Researcher: An aspartate in a loop of the target, the bacterial redox-sensing transcriptional repressor Rex, faces two arginines and an asparagine of this antibody Fv.

Target sequence: MLVKENKIGIGIITVPAESAQLMADLFVKNGITALWNFAPVRLNVPADVVVQNENLASSLAVLSQRIKQQKEK

Starting Fv: VH: EVQLVESGGGLVKPGGSLRLSCAASGFTFSDAWMNWVRQAPGKGLEWVGRITSKAGGAPTDYAAPVKGRFTISRDDSKNTLYLQMNSLKSEDTAVYYCTTGLVDESTGQTEEYWGQGTLVTVSS VL: QSVLTQPPSVSGAPGQRVTISCTGSSSNIGGGNNVYWYQQLPGTAPKLIIYGNDERPSGVPDRFSASKSGPSASLAITGLQAEDEADYYCQSIDISDEFGRVFGTGTKVTVL

Modelled complex:
Amino acid sequence: MLVKENKIGIGIITVPAESAQLMADLFVKNGITALWNFAPVRLNVPADVVVQNENLASSLAVLSQRIKQQKEK
Amino acid sequence: EVQLVESGGGLVKPGGSLRLSCAASGFTFSDAWMNWVRQAPGKGLEWVGRITSKAGGAPTDYAAPVKGRFTISRDDSKNTLYLQMNSLKSEDTAVYYCTTGLVDESTGQTEEYWGQGTLVTVSS
Amino acid sequence: QSVLTQPPSVSGAPGQRVTISCTGSSSNIGGGNNVYWYQQLPGTAPKLIIYGNDERPSGVPDRFSASKSGPSASLAITGLQAEDEADYYCQSIDISDEFGRVFGTGTKVTVL
Repeated sequence: MLVKENKIGIGIITVPAESAQLMADLFVKNGITALWNFAPVRLNVPADVVVQNENLASSLAVLSQRIKQQKEK
Repeated sequence: EVQLVESGGGLVKPGGSLRLSCAASGFTFSDAWMNWVRQAPGKGLEWVGRITSKAGGAPTDYAAPVKGRFTISRDDSKNTLYLQMNSLKSEDTAVYYCTTGLVDESTGQTEEYWGQGTLVTVSS
Repeated sequence: QSVLTQPPSVSGAPGQRVTISCTGSSSNIGGGNNVYWYQQLPGTAPKLIIYGNDERPSGVPDRFSASKSGPSASLAITGLQAEDEADYYCQSIDISDEFGRVFGTGTKVTVL
């Protein structure tokens, strides 16, 4: 689990899904303007906050499919 | 009940100054990010600037047309947001709204509250 | 300062469906930033009707819906009613402009 505080307004969320919204709320209360979310949940934030979502499980699924496709050739 | 009430609008000549206030109630003001948004008569919405929470150190950001002329501040002991407008120009004529975005912790829904606005007229 | 482009007006008869487009750039909607929609009835302050691209606040009828694709977003109003006659604005965050709110140019919906 990586929680990073950044004075220029970027908060990184690597916590499990059940804790992600709590971390987002804490970042926002502390004036963080942008969230980089690695948790597999949708975050609810005020309209001023930018959220970049990453989906590591989806990225792994895409890689697995590419490997399968290569084996078929 | 969340309420935002703007005041301090009026007629001012170009080059003049005016201070707007926004009285807030019904939410934890110190946690809130506050914005000023303006609307010239018959025109669309235009963002003016923002001040973040007290815990975040209350940094401010401004739209380019007002940067250097407008200053946003907050007094959390009075639950009041301010907009100090200096060096006013005719293009600053607008209704000025204060607004806040909140996430309701019990429902998880995003809500936004707007005041009814205060008119600033900059005219010779 | 960036702006989101909307058609100036759309119209429809009662009961019809109307849509409002909102087009941005790579520094806002095209970069994946969320889109918010506001309804402004004549003489009143704007009211949030869509947040987070497609969610409705409590009290907003389900005949309002929205979606986002690439640099564009769309608001749809089905079952158009006289009280829907208003100005509608989209909004996002522009990362090239102090992470400021950027509003659309506004669309007047007329009910015929």

Modeller: That is D48, paired with VH R50 and VL R101 and hydrogen-bonded to VH N35. Numbering is sequential along each chain, and residues without a VH or VL label are the target's. All structures and outcomes here are model predictions, untested by experiment. We compare each mutant with the reference, the best design so far.

Researcher: What does VH V103I with VL G31Q do? The valine rests against V45, and the glycine grazes Q52.

Modeller: The predicted effect is neutral, so the starting design remains the reference. The longer isoleucine reaches N44 as well as V45, while the glutamine still only grazes Q52. The added contact seems to count for little.

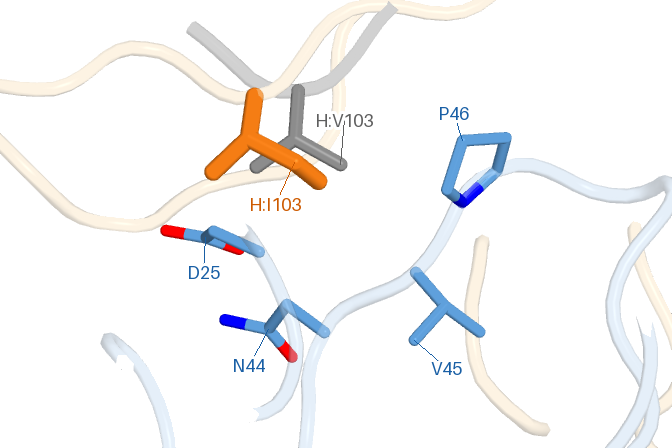
VH V103I near target N44, V45 and P46, with the old side chain gray, the new one orange and the target's residues blue. Here and below, any dashes link polar atoms that lie close in one sampled model; the text goes by what most predictions agree on, which may be fewer bonds.

Researcher: And VH N35H/A55L? The asparagine bonds to D48, and the alanine lies at the fringe of K29 and N30.

Modeller: That mutant ranks worse and is dropped. It has no reliable binding pose. Histidine may fit the aspartate poorly, or leucine may crowd the helix end, but the two cannot be separated.

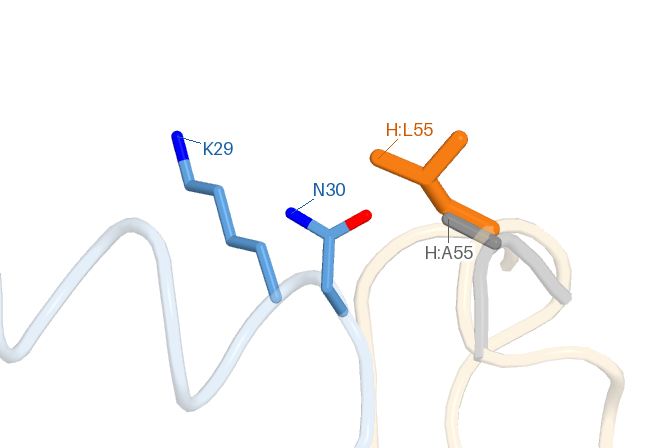
VH A55L beside target K29 and N30.

Researcher: VL Y36 lies against A47. What if VL Y36F removes its hydroxyl?

Modeller: It ranks about the same, and the tyrosine stays. Phenylalanine keeps the A47 contact, suggesting that the ring does the work in this design.

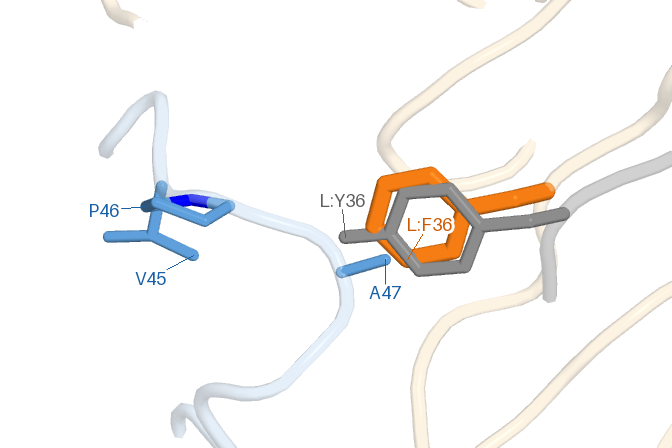
VL Y36F with target V45, P46 and A47.

Researcher: What about VH T52K, where the threonine only brushes G31?

Modeller: It is predicted to strengthen binding and becomes the reference. The lysine lies along G31 and hydrogen-bonds to its backbone and to T33, so its length probably brings a donor to groups that threonine cannot reach. VL Y36 also gains contact with P46, including a bond to its backbone.

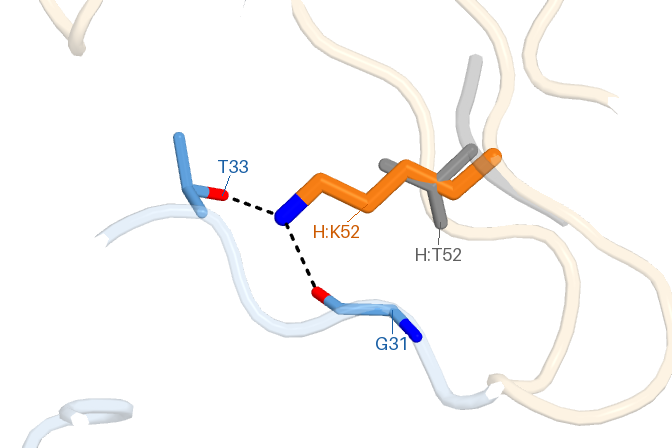
VH T52K with target G31 and T33.

Researcher: How does VH R50S with VL I95R fare? VH R50 forms a salt bridge with D48, and the isoleucine skims V50.

Modeller: Far worse in the ranking, so we keep neither change. No dependable pose emerges. Serine lacks the charge and reach to pair with D48, and the new arginine puts a charge near a nonpolar valine. Either could be responsible.

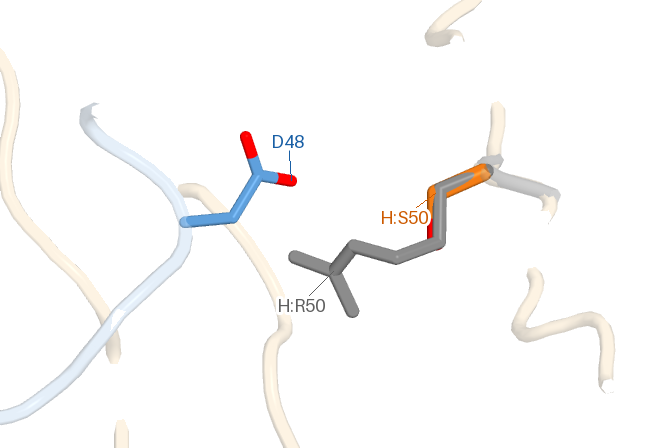
VH R50S by target D48.

Researcher: VH G101 makes only faint contact with P46. What happens with VH G101Y?

Modeller: The predicted effect is negative, and the glycine stays. The pose becomes uncertain. Perhaps a ring has no room there, or CDR-H3 needs the backbone freedom of glycine.

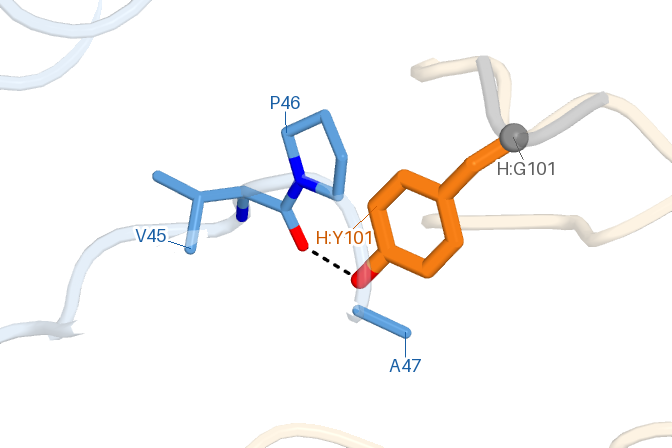
VH G101Y near target V45, P46 and A47.

Researcher: And VH G56L, at a glycine that skirts K29, N30 and G31?

Modeller: This is predicted to weaken binding and is set aside. With no trustworthy pose, I can only suggest that this part of CDR-H2 accommodates a bulky side chain poorly.

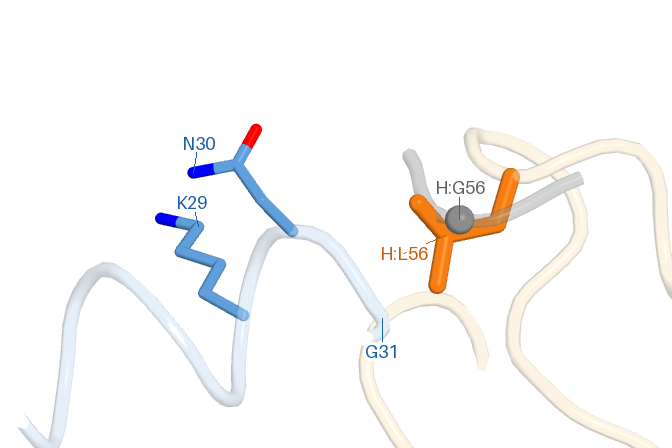
VH G56L beside target K29, N30 and G31.

Researcher: VL E55 lies against R42 and forms a salt bridge with it. What does VL E55D do?

Modeller: Predicted binding is essentially unchanged, as is the reference. The shorter aspartate gives up the packing but keeps the salt bridge, plausibly because a flexible arginine can meet either acid.

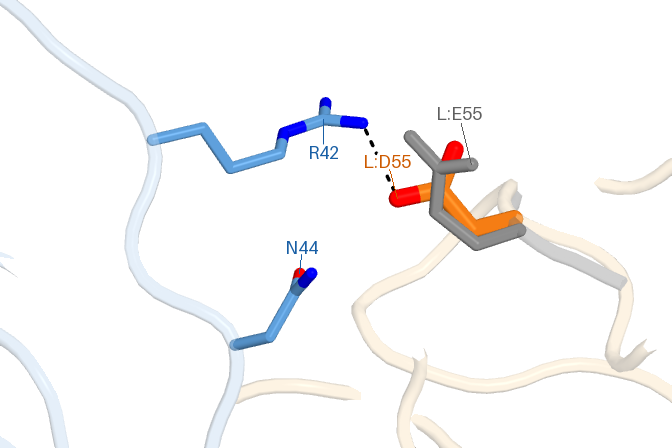
VL E55D with target R42 and N44.

Researcher: Nearby, VL N53 hardly reaches R42. How about VL N53Q?

Modeller: It ranks level with the reference and is not adopted. Glutamine settles against R42, but VL D54 loses its salt bridge there and VL E55 its packing. The gain and losses may cancel.

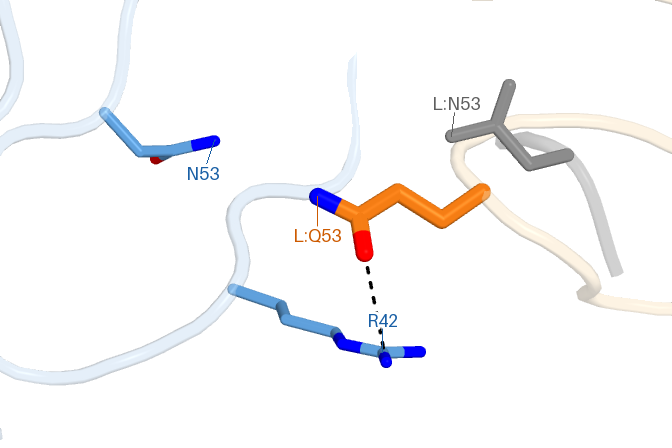
VL N53Q near target R42 and N53.

Researcher: VH W33 bonds to the V28 backbone and touches V28, G31, I32, T33, D48 and V49. What comes of VH W33V?

Modeller: The mutant ranks worse, so tryptophan stays. Valine reaches only G31 and T33 and has no side-chain donor. Despite a little new packing elsewhere, the salt bridges from VH D31 to K29 and VH R50 to D48 disappear, as does the bond from VH K52 to G31. The broad ring probably helps position its neighbours too.

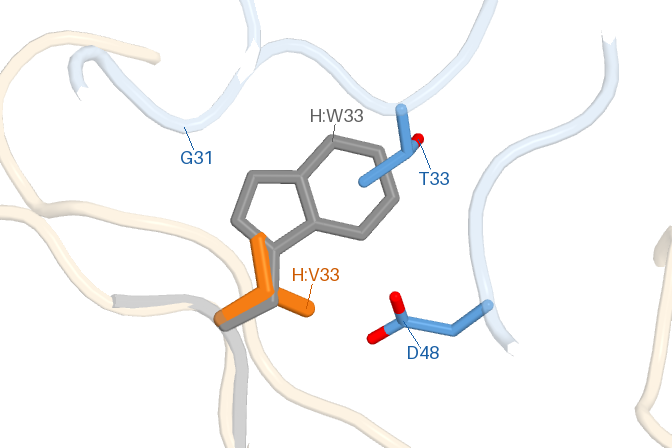
VH W33V with target G31, T33 and D48.

Researcher: Consider VH T110F with VL F99V. The threonine bonds to the V45 backbone, and the phenylalanine covers T33 and V50.

Modeller: The predicted effect is strongly negative, and both are discarded. The mutant has no convincing pose. A ring may be too large beside V45, and valine too small to span T33 and V50, but neither change is isolated.

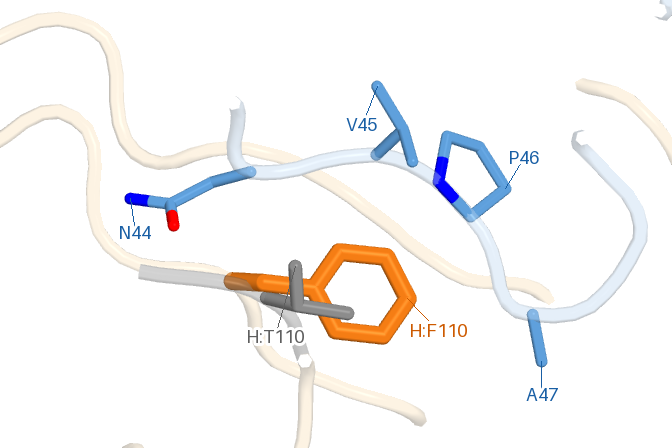
VH T110F near target N44, V45, P46 and A47.

Researcher: VH G108 hydrogen-bonds to N44 through its backbone. What does VH G108E do?

Modeller: It ranks better and joins VH K52 in the reference. The backbone bond survives, and the glutamate side chain rests against Q21. The benefit likely comes from extending the interface to that helix, since no new salt bridge appears.

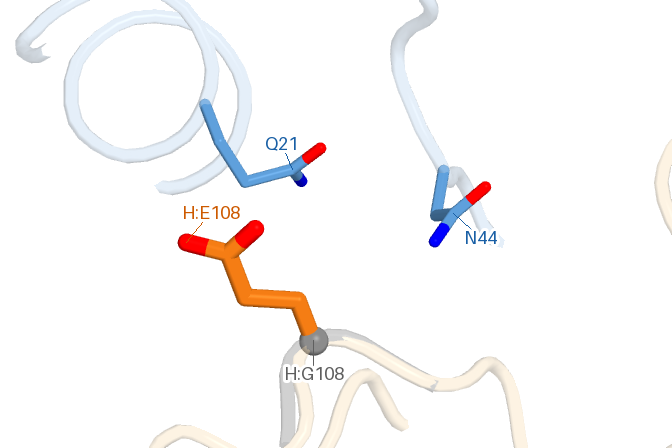
VH G108E with target Q21 and N44.

Researcher: What about VH G56H with VL E55W? They replace the glycine skirting K29 to G31 and the glutamate paired with R42.

Modeller: Together they are predicted to weaken binding, so the reference stands. Histidine touches N30 and G31 and bonds to the N30 backbone, while tryptophan spreads over R42, L43 and N44 without a salt bridge. VH L102 gains contacts too. However, VH D31 loses K29, and VH W33 loses its bond to V28. The new contacts seem to come at the expense of more useful ones.

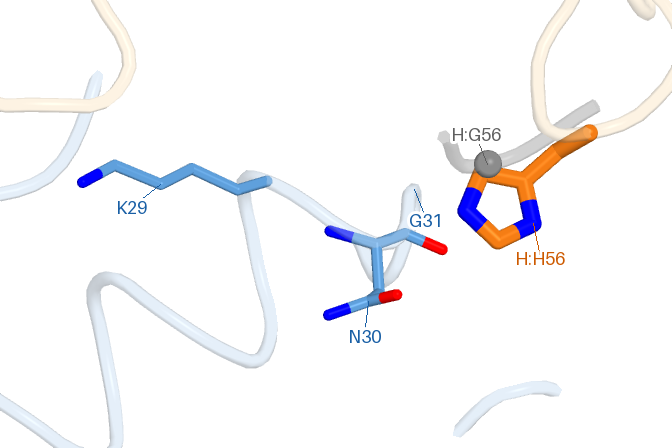
VH G56H beside target K29, N30 and G31.

Researcher: And VH G101I/E112G? The glycine just meets P46, and the glutamate just meets A47.

Modeller: That pair ranks far worse and is not kept. Isoleucine contacts A47, while the new glycine has no lasting target contact. VH V103 leaves V45, and VH E108 loses both Q21 and N44. This suggests that CDR-H3 is displaced, though either change could cause it.

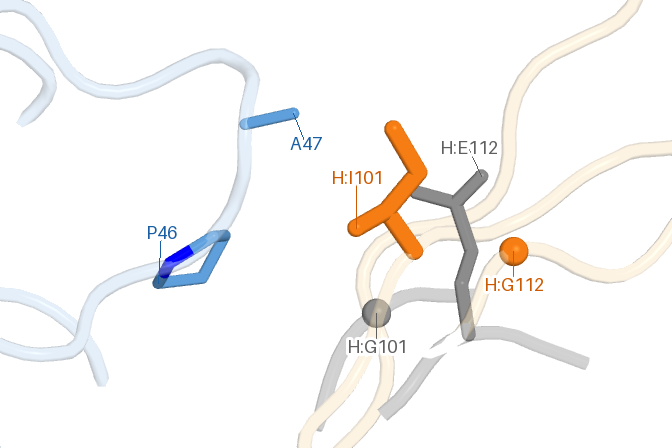
VH G101I/E112G with target P46 and A47.

Researcher: How does VL G31L/F99L compare? The glycine grazes Q52, and the phenylalanine spans T33 and V50.

Modeller: Its predicted effect is negative, so we leave it. VL L31 finds no steady partner, and VL L99 keeps T33 but loses V50. Both mutants that shrink VL F99 fare poorly, which fits a need for the ring, although each carries a second change.

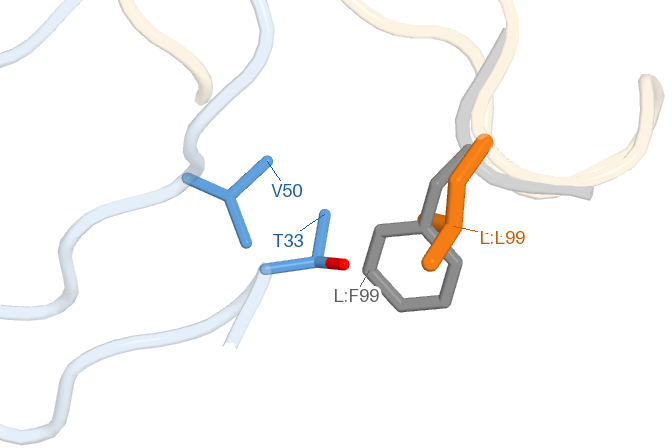
VL F99L with target T33 and V50.

Researcher: Take VL Y36F/E55Q. The tyrosine now bonds to the V45 and P46 backbones and lies against P46 and A47. The glutamate still pairs with R42.

Modeller: The combination is predicted to strengthen binding, and both changes enter the reference. Phenylalanine keeps the P46 and A47 packing, and glutamine stays against R42, but the hydroxyl bonds and salt bridge are gone. These contacts do not explain the gain. VL Y36F alone is neutral in the starting design, but the background differs here, so I cannot credit glutamine alone.

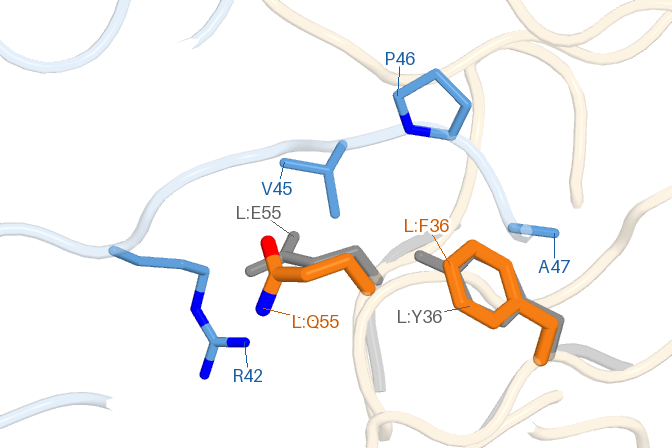
VL Y36F/E55Q with target R42, V45, P46 and A47.

Researcher: What of VH T110V with VL N33D? The threonine touches V45 and bonds to its backbone, and the asparagine rests on V50.

Modeller: This mutant ranks better and takes over as the reference. Valine, shaped like threonine but nonpolar, sits against N44 and V45. VL D33 makes a backbone-to-backbone bond with V51 and bonds to both the backbone and side chain of target N53. VL N34 gains bonds to the P46 and V49 backbones, and VL I95 meets V50, while VH V103 loses D25 and V45. A closer fit of CDR-L1 along the target strand may explain the gain, though the valine could contribute.

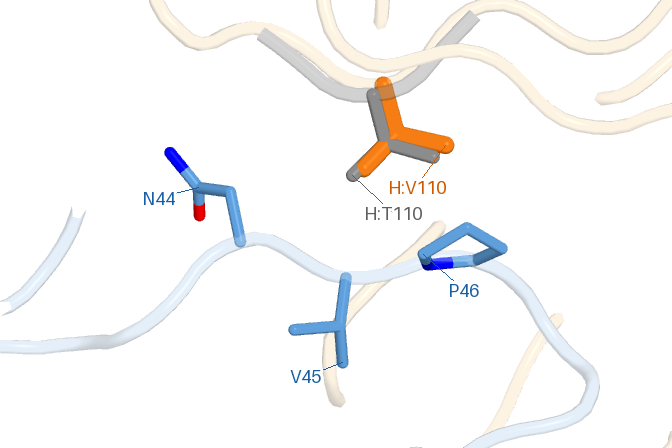
VH T110V with target N44, V45 and P46.

Researcher: Suppose VH K52T and VL F36Y restore two original residues. The lysine bonds to G31 and T33, and the phenylalanine lies against P46 and A47.

Modeller: That is predicted to weaken binding greatly, so the reference holds. Threonine again barely reaches G31. Tyrosine regains its bonds to the V45 and P46 backbones, but VL D33 loses bonds to V51 and N53, and VL N34 its bond to P46. Losing the lysine probably matters, given its benefit alone. The hydroxyl may also compete with VL N34 for P46.

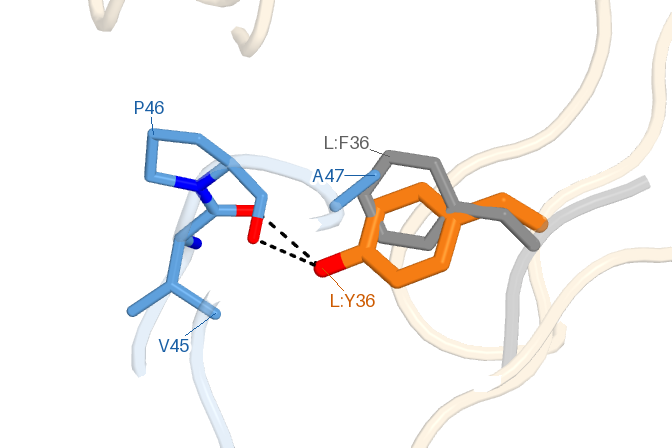
VL F36Y with target V45, P46 and A47.

Researcher: Which design comes out best overall?

Modeller: The one carrying VH T52K/G108E/T110V and VL N33D/Y36F/E55Q. It ranks far better than the start, with moderate confidence in its predicted interface.

Final Fv: VH: EVQLVESGGGLVKPGGSLRLSCAASGFTFSDAWMNWVRQAPGKGLEWVGRIKSKAGGAPTDYAAPVKGRFTISRDDSKNTLYLQMNSLKSEDTAVYYCTTGLVDESTEQVEEYWGQGTLVTVSS VL: QSVLTQPPSVSGAPGQRVTISCTGSSSNIGGGDNVFWYQQLPGTAPKLIIYGNDQRPSGVPDRFSASKSGPSASLAITGLQAEDEADYYCQSIDISDEFGRVFGTGTKVTVL

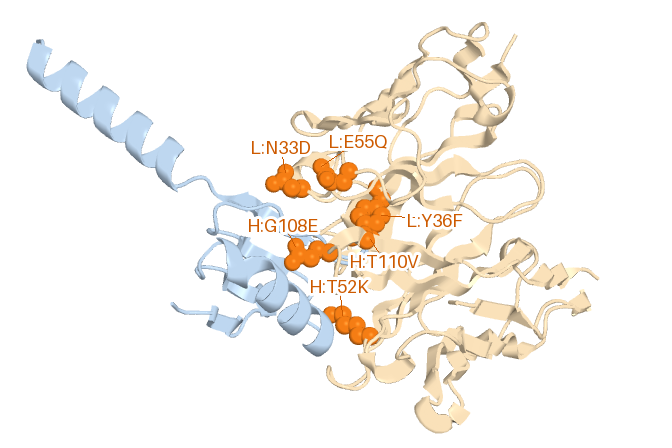
The whole final complex, with the target pale blue, the binder pale orange and the side chains that differ from the start as orange spheres.

Researcher: So what does this target want from a binder?

Modeller: The predictions favor a broad aromatic ring at VH 33, covering the patch from V28 to V49, and a long donor such as lysine at VH 52 for G31 and T33. They also favor glutamate at VH 108, which reaches Q21 while keeping the backbone bond to N44.

Evidence from paired changes is less direct. It supports keeping VH R50 and VH N35 at D48, and phenylalanine at VL 99 across T33 and V50. The stretch from N44 to A47 suits nonpolar partners, valine at VH 110 and phenylalanine at VL 36, while the strand from V51 to N53 takes hydrogen bonds from aspartate at VL 33. R42 retains an acidic partner in VL D54, and VL 55 need not be charged.

The predictions argue against bulky replacements for the glycines at VH 56 and VH 101, against shrinking the aromatic anchors, and against adding contacts at the edge that cost established ones.